A nanobody against ferrous iron transport protein A

The starting design was a 122-residue nanobody set against ferrous iron transport protein A, a bacterial protein. All structures and outcomes here were computed, and no affinity was measured. Residues are numbered sequentially along each chain, rather than by an antibody scheme.

Target sequence: MPQSATPSLDLSQLPLNCEAIISSIAAAPRLASRLRELGFLPGQPLRVLRAGSALIVQIGETRLAMRRRDATSIRLVS

Starting binder: QVQLQESGGGLVQAGGSLRLSCAVSGSLNRSTFLDWYRQAPGKQRELVASLYRLGDTSYADSVKGRFTITRDNAKNTVYLQMNSLKPEDTAVYYCHATDFEFLEVGRVQEYWGQGTQVTVSS

Structure prediction before any mutation:
């Protein structure tokens, strides 16, 4: 059974310098396709390097920027 | 094409103040993170202060209340005002930029300065 009834964690909620594993992408088709091309895939580890109205994240050796609003589409394994 | 050059480092007594400057040559997008990092001997490089051009500033806990990052858009220059300096602040300080397009998710472009030495004597 789920550990709690809290809302699922998304990338916009991940604190600075914390790591997490991507569980799924819940975005409109164009954004979802772009995210997958950039390496946002289920099971992929990521880390937030900068936070604000935009985020800088690390996936593997790649550093990526996105709007905080788009980061809500990236669901995380807690 | 984009180059960052630090200046203003030097020797200062504990309790003193110093202002570092980072001159940016070339063009950066409006959606840019401008940062100061530092690296003390034998330690990992650490983020000290960050300024998001369209938003807020942030600071490492060890420097909050003592350091202030600011930007002068007309001079295309980023500053780090360092007050109440401690020997523990001794390090090479690096200017850093992370440049990106705000409206699209994508890879960033990063730029590093050469570093400027700050030495705080007791």

The binder's CDR3 ran along a target strand, with the backbones of G106 and V108 hydrogen-bonded to those of target A65 and R63. Binder V105 reached toward a helix, among target R34, L35, L38 and M66, and binder E110 formed a salt bridge with target R63. Nearby, binder F33, T98 and F100 gathered around target I56. The target's R50 was held by a salt bridge from binder D35 and a hydrogen bond from Y37, with L47 alongside. Each trial made a substitution in the incumbent, the best design up to that point, and was compared with it.

Trial 1. In this binder, L to I at position 103 did not appreciably alter predicted binding. The CDR3 leucine had only grazed target R67, and isoleucine found no lasting partner. Binder V105 also lost its side-chain contact with target R34, at no evident cost. The side chain at 103 seemed to contribute little, and the starting design remained the incumbent.

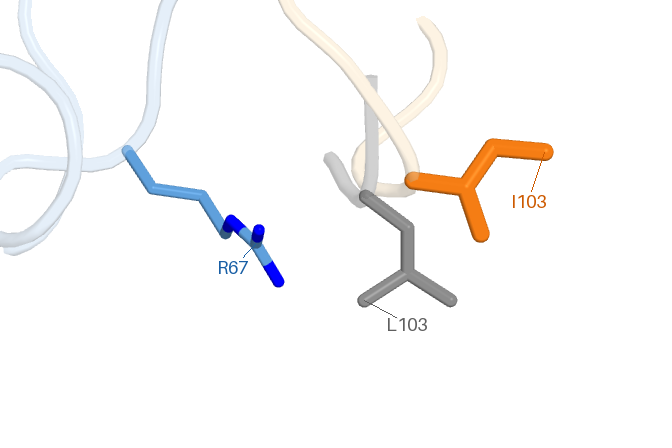
L to I at position 103 near target R67, with the old side chain in gray, the new one in orange and target residues in blue. The close-ups each come from a single predicted structure, whose polar contacts are dashed; some don't hold up in repeat predictions, and the text doesn't count them.

Trial 2. The change was F to R at position 33, and the computed verdict was strongly destabilizing for binding. In CDR1, the phenylalanine had rested against target R50, A54 and I56. The variant could not be placed reliably, so its contacts are unknown. Presumably a positive charge was ill suited to a largely nonpolar patch next to another arginine.

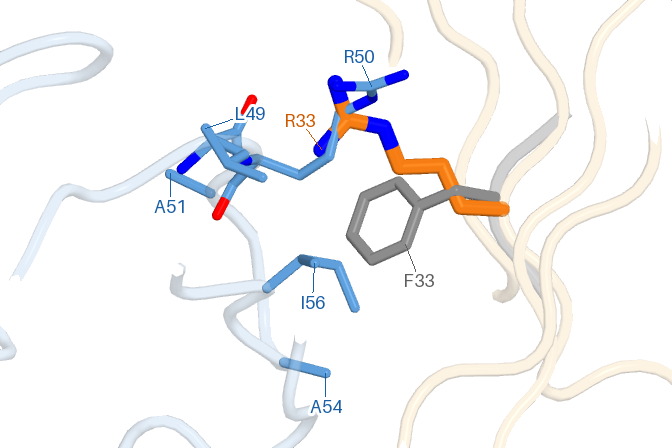
F to R at position 33, laid onto the earlier pose, with target R50, A54 and I56 and their neighbors.

Trial 3. G to Y at position 106, within CDR3, strongly disfavored binding in the prediction. Glycine had paired its backbone with that of target A65, and with tyrosine no trustworthy arrangement emerged. Backbone pairing brings chains close together, so the likely problem was a ring too large for the space beside the strand.

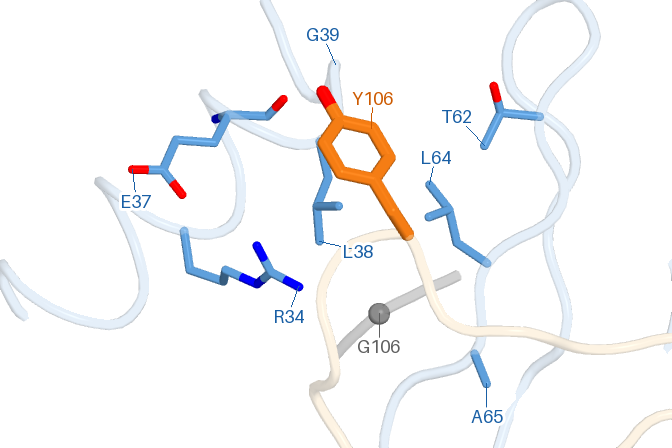
G to Y at position 106, laid onto the earlier pose, with target residues including R34, L38, L64 and A65.

Trial 4. Next came G to S at position 106, and modelled binding was essentially unaffected. Serine kept the backbone hydrogen bond to target A65, while binder V105 lost its packing against target R34. The position evidently had room for a small side chain, but serine brought no gain and was not kept.

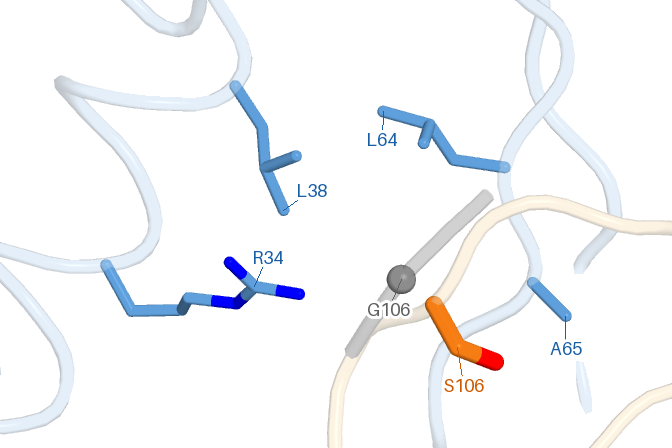
G to S at position 106, with target R34, L38, L64 and A65.

Trial 5. T to Y at position 98 stabilized the predicted complex. Threonine, in CDR3, had touched only target I56. Tyrosine kept that contact, extended to target R50 and R63, and hydrogen-bonded to R63. Arginines offer long aliphatic stems and flat guanidinium groups, both good surfaces for an aromatic ring, so the larger residue probably filled space that threonine had left open. This variant became the incumbent.

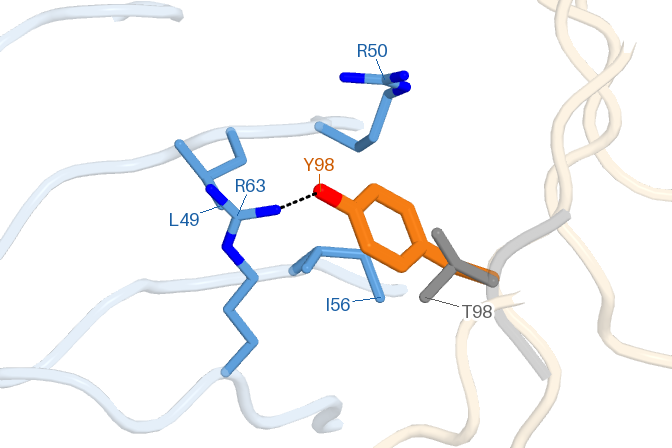
T to Y at position 98, with target L49, R50, I56 and R63.

Trial 6. With D to Y at position 35, predicted engagement with the target faded sharply. The aspartate had formed a salt bridge with target R50, and the variant had no dependable binding mode. The substitution removed the arginine's countercharge and added bulk at once, and either could have been responsible.

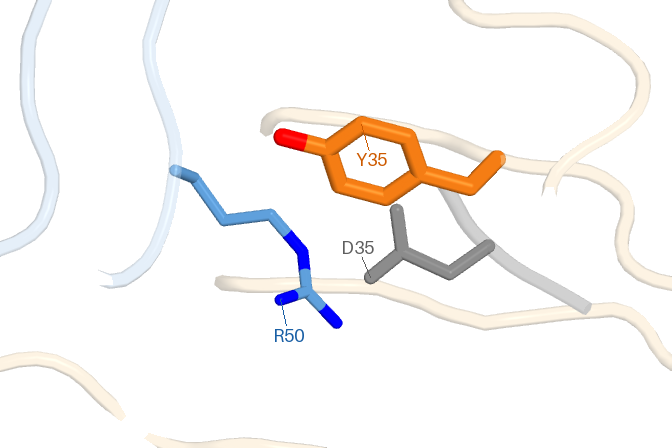
D to Y at position 35, with target R50.

Trial 7. Y to G at position 52 did not appreciably change computed binding. The CDR2 tyrosine had lain against target S53 and A54. Glycine made no persistent contact, but binder L54 now touched target S53, perhaps compensating. The ring appeared dispensable, although with nothing gained the incumbent stood.

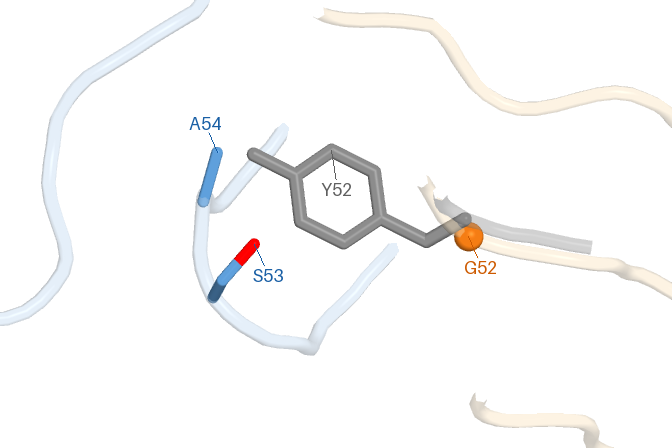
Y to G at position 52, with target S53 and A54.

Trial 8. For Y to F at position 98, the predicted verdict was neutral. Phenylalanine kept the packing against target R50, I56 and R63 while giving up the hydrogen bond to R63. Since the two residues differ only by a hydroxyl, the gain in trial 5 most likely came from the ring. Tyrosine stayed in the incumbent.

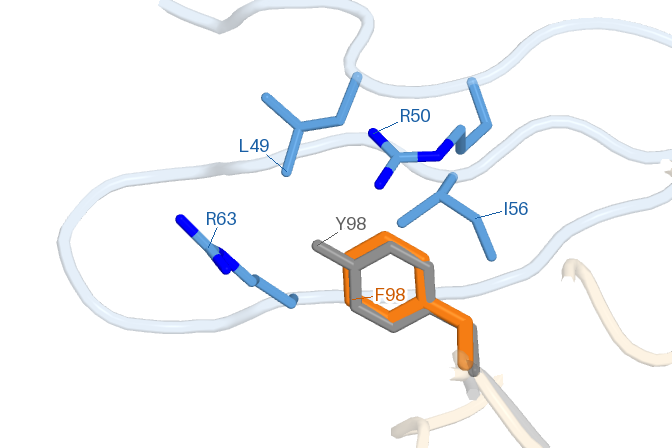
Y to F at position 98, with target L49, R50, I56 and R63.

Trial 9. G to T at position 106 favored binding in the model. Threonine retained the backbone bond to target A65 and added no contact of its own. Elsewhere, binder D56 gained a hydrogen bond to target S53 and binder F102 reached target M66, while binder F100 and V105 lost packing against target A54 and R34, respectively. These shifts do not clearly explain the gain. One possibility is that threonine, being beta-branched, encouraged an extended backbone more than glycine or serine did, without tyrosine's bulk. The variant, carrying Y98 and T106, became the incumbent.

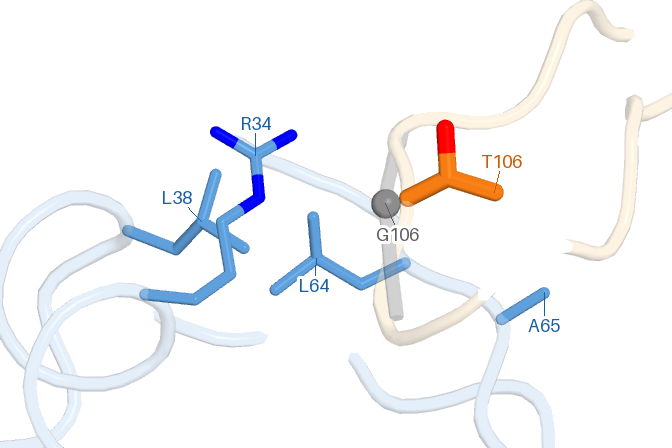
G to T at position 106, with target R34, L38, L64 and A65.

Trial 10. When F to D at position 33 was examined, predicted binding was greatly diminished. Aspartate hydrogen-bonded to target S53 but abandoned the ring's contacts with target R50, A54 and I56. The surroundings rearranged too: binder L47 left target R50, and binder D56 lost its bond to target S53. New contacts from binder Y52, R53 and F100 did not make up the difference. With both charges now disfavored, the position appeared to need nonpolar surface.

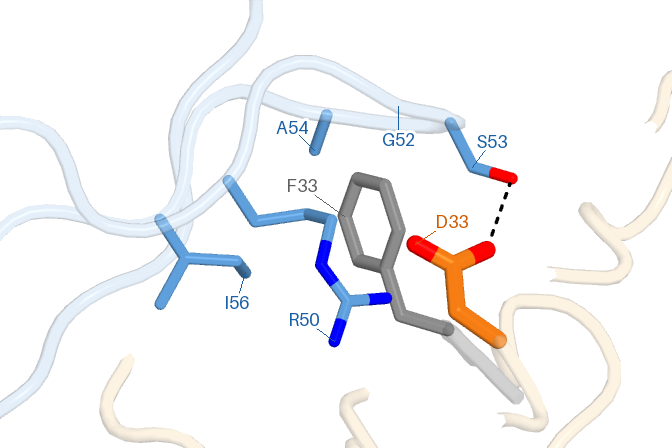
F to D at position 33, with target R50, G52, S53, A54 and I56.

Trial 11. Y to F at position 52 left the modelled complex about as stable as before. Either ring sat against target A54, so the hydroxyl had no apparent role. This agreed with the tolerance for glycine seen earlier, and the incumbent was retained.

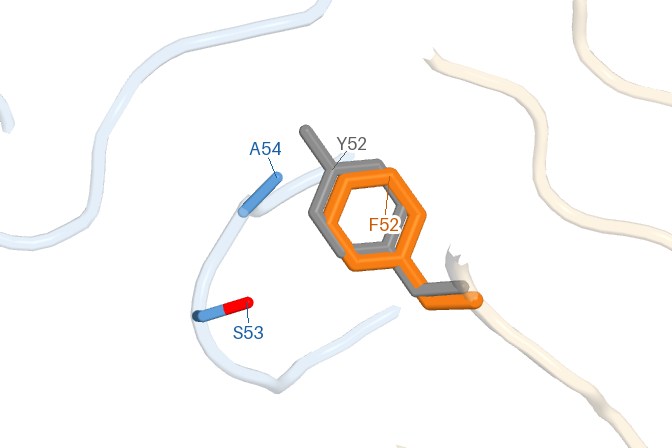
Y to F at position 52, with target S53 and A54.

Trial 12. With D to N at position 56, expected engagement with the target fell steeply. The CDR2 aspartate had hydrogen-bonded to target S53, whereas asparagine made no stable contact, and binder Y52 lost touch with target A54. A carboxylate is a stronger acceptor than an amide, and its charge may have suited this arginine-rich surface. Even so, the contacts only partly account for so large an effect.

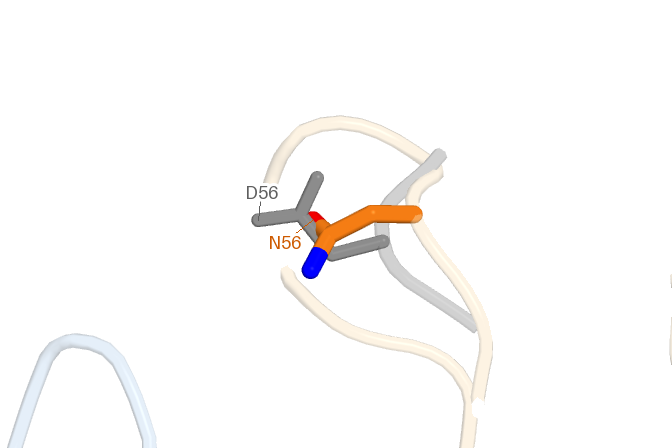
D to N at position 56, with the old binder laid onto the new pose and no target residue near enough to be drawn.

Trial 13. S to T at position 50 reduced predicted binding. The binder's serine, in CDR2, had only brushed target R50, and threonine formed a hydrogen bond to it. However, binder Y52 lost target A54 and binder D56 lost target S53. The added methyl may have nudged CDR2 out of place, costing more than the new bond returned.

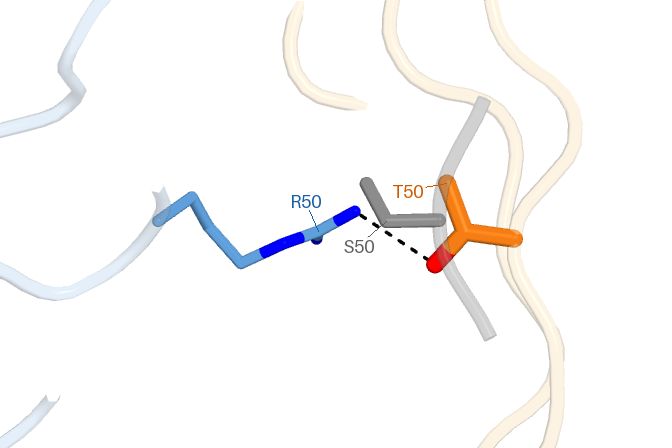
S to T at binder position 50, with target R50.

Trial 14. The change was F to P at position 102, and the computed verdict was neutral. Phenylalanine had spread across target A54, A65, M66 and R67, while proline held on to none of them. The contacts do not explain this tolerance, though proline may have stiffened CDR3 enough to offset the loss. The incumbent kept its phenylalanine.

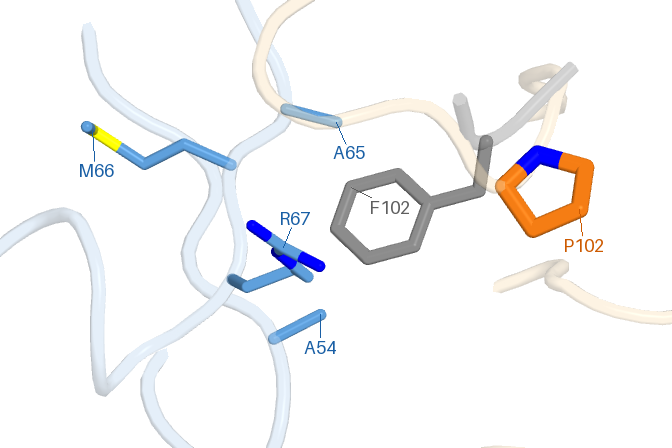
F to P at position 102, with target A54, A65, M66 and R67.

Trial 15. V to A at position 108 strongly disfavored predicted binding. Valine had paired its backbone with target R63 and nestled against R63, L64 and A65. With alanine, all of this was lost and the binder shifted. Binder L103 picked up contacts with target R34, L38 and A65, but binder Y98 came away from target R50 and R63. Valine's branched side chain probably anchored the strand pairing, so trimming it cost the backbone bond as well.

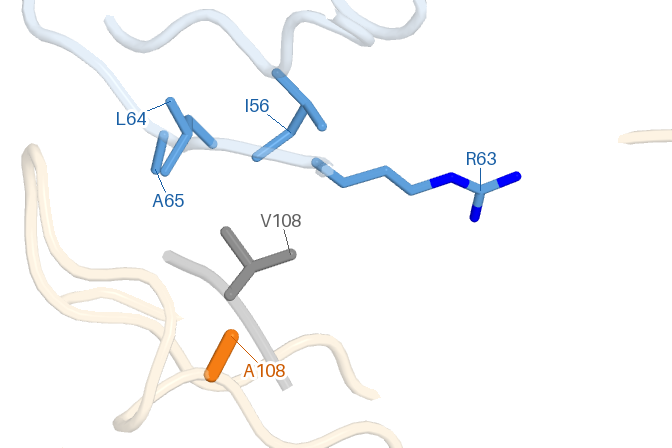
V to A at position 108, with target I56, R63, L64 and A65.

Trial 16. Here H to W at position 96 was examined, and modelled binding was severely diminished. Histidine, at the base of CDR3, had made only glancing contact with target R50, and the variant yielded no credible placement. The larger indole may have crowded the residues around that arginine. A light contact need not mean that there is room to grow.

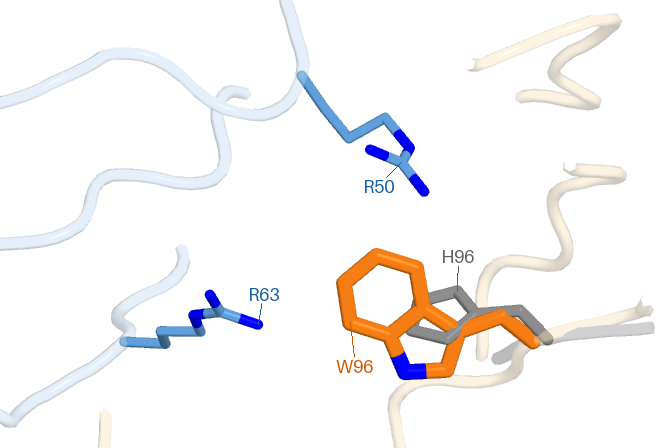
H to W at position 96, laid onto the earlier pose, with target R50 and R63.

Trial 17. F to N at position 33 destabilized the predicted complex. Asparagine still touched target R50 and I56 but not A54. Binder Y52 moved from target A54 toward R50, A51 and G52, and binder F100 lost target I56. The penalty was smaller than with arginine or aspartate, suggesting that losing the ring was costly and adding a charge costlier still.

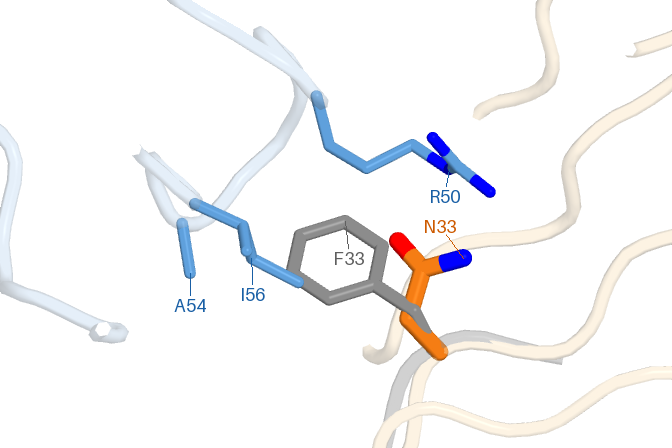
F to N at position 33, with target R50, A54 and I56.

The best design overall was the incumbent from trial 9, carrying T to Y at position 98 and G to T at position 106. Its predicted binding was far better than that of the start, and its interface was modelled with confidence. That interface also included a backbone hydrogen bond from binder L103 to target R67 and a salt bridge from binder E104 to target R30.

Final binder: QVQLQESGGGLVQAGGSLRLSCAVSGSLNRSTFLDWYRQAPGKQRELVASLYRLGDTSYADSVKGRFTITRDNAKNTVYLQMNSLKPEDTAVYYCHAYDFEFLEVTRVQEYWGQGTQVTVSS

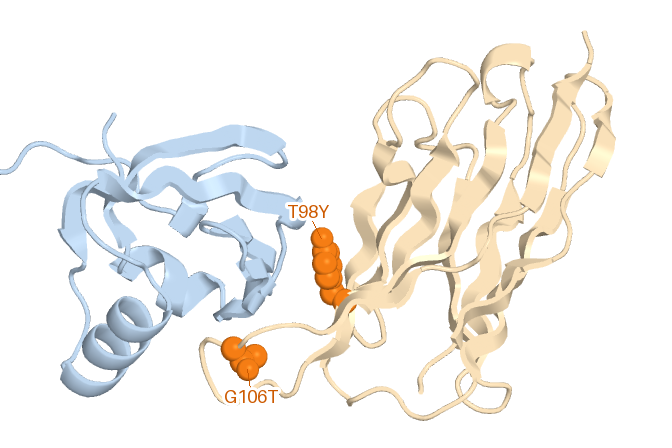
The final complex, with the target in pale blue, the binder in pale orange and the side chains that differ from the start as orange spheres.

For this target, the predictions favor a CDR3 paired with the strand at R63 to A65, with the small, branched side chains of threonine at binder position 106 and valine at 108. They favor aromatic rings around target I56: phenylalanine at binder position 33, and tyrosine or phenylalanine at 98, reaching target R50 and R63. They also favor aspartates at binder positions 35 and 56, facing target R50 and S53. Binder positions 52, 102 and 103 tolerated the substitutions tried, while contact residues such as Y37, F100, V105 and E110 went untested. The changes to avoid, by these predictions, are polar or charged residues at binder position 33, loss of either aspartate, trimming of V108, large rings at 35, 96 or 106, and even the step from serine to threonine at 50.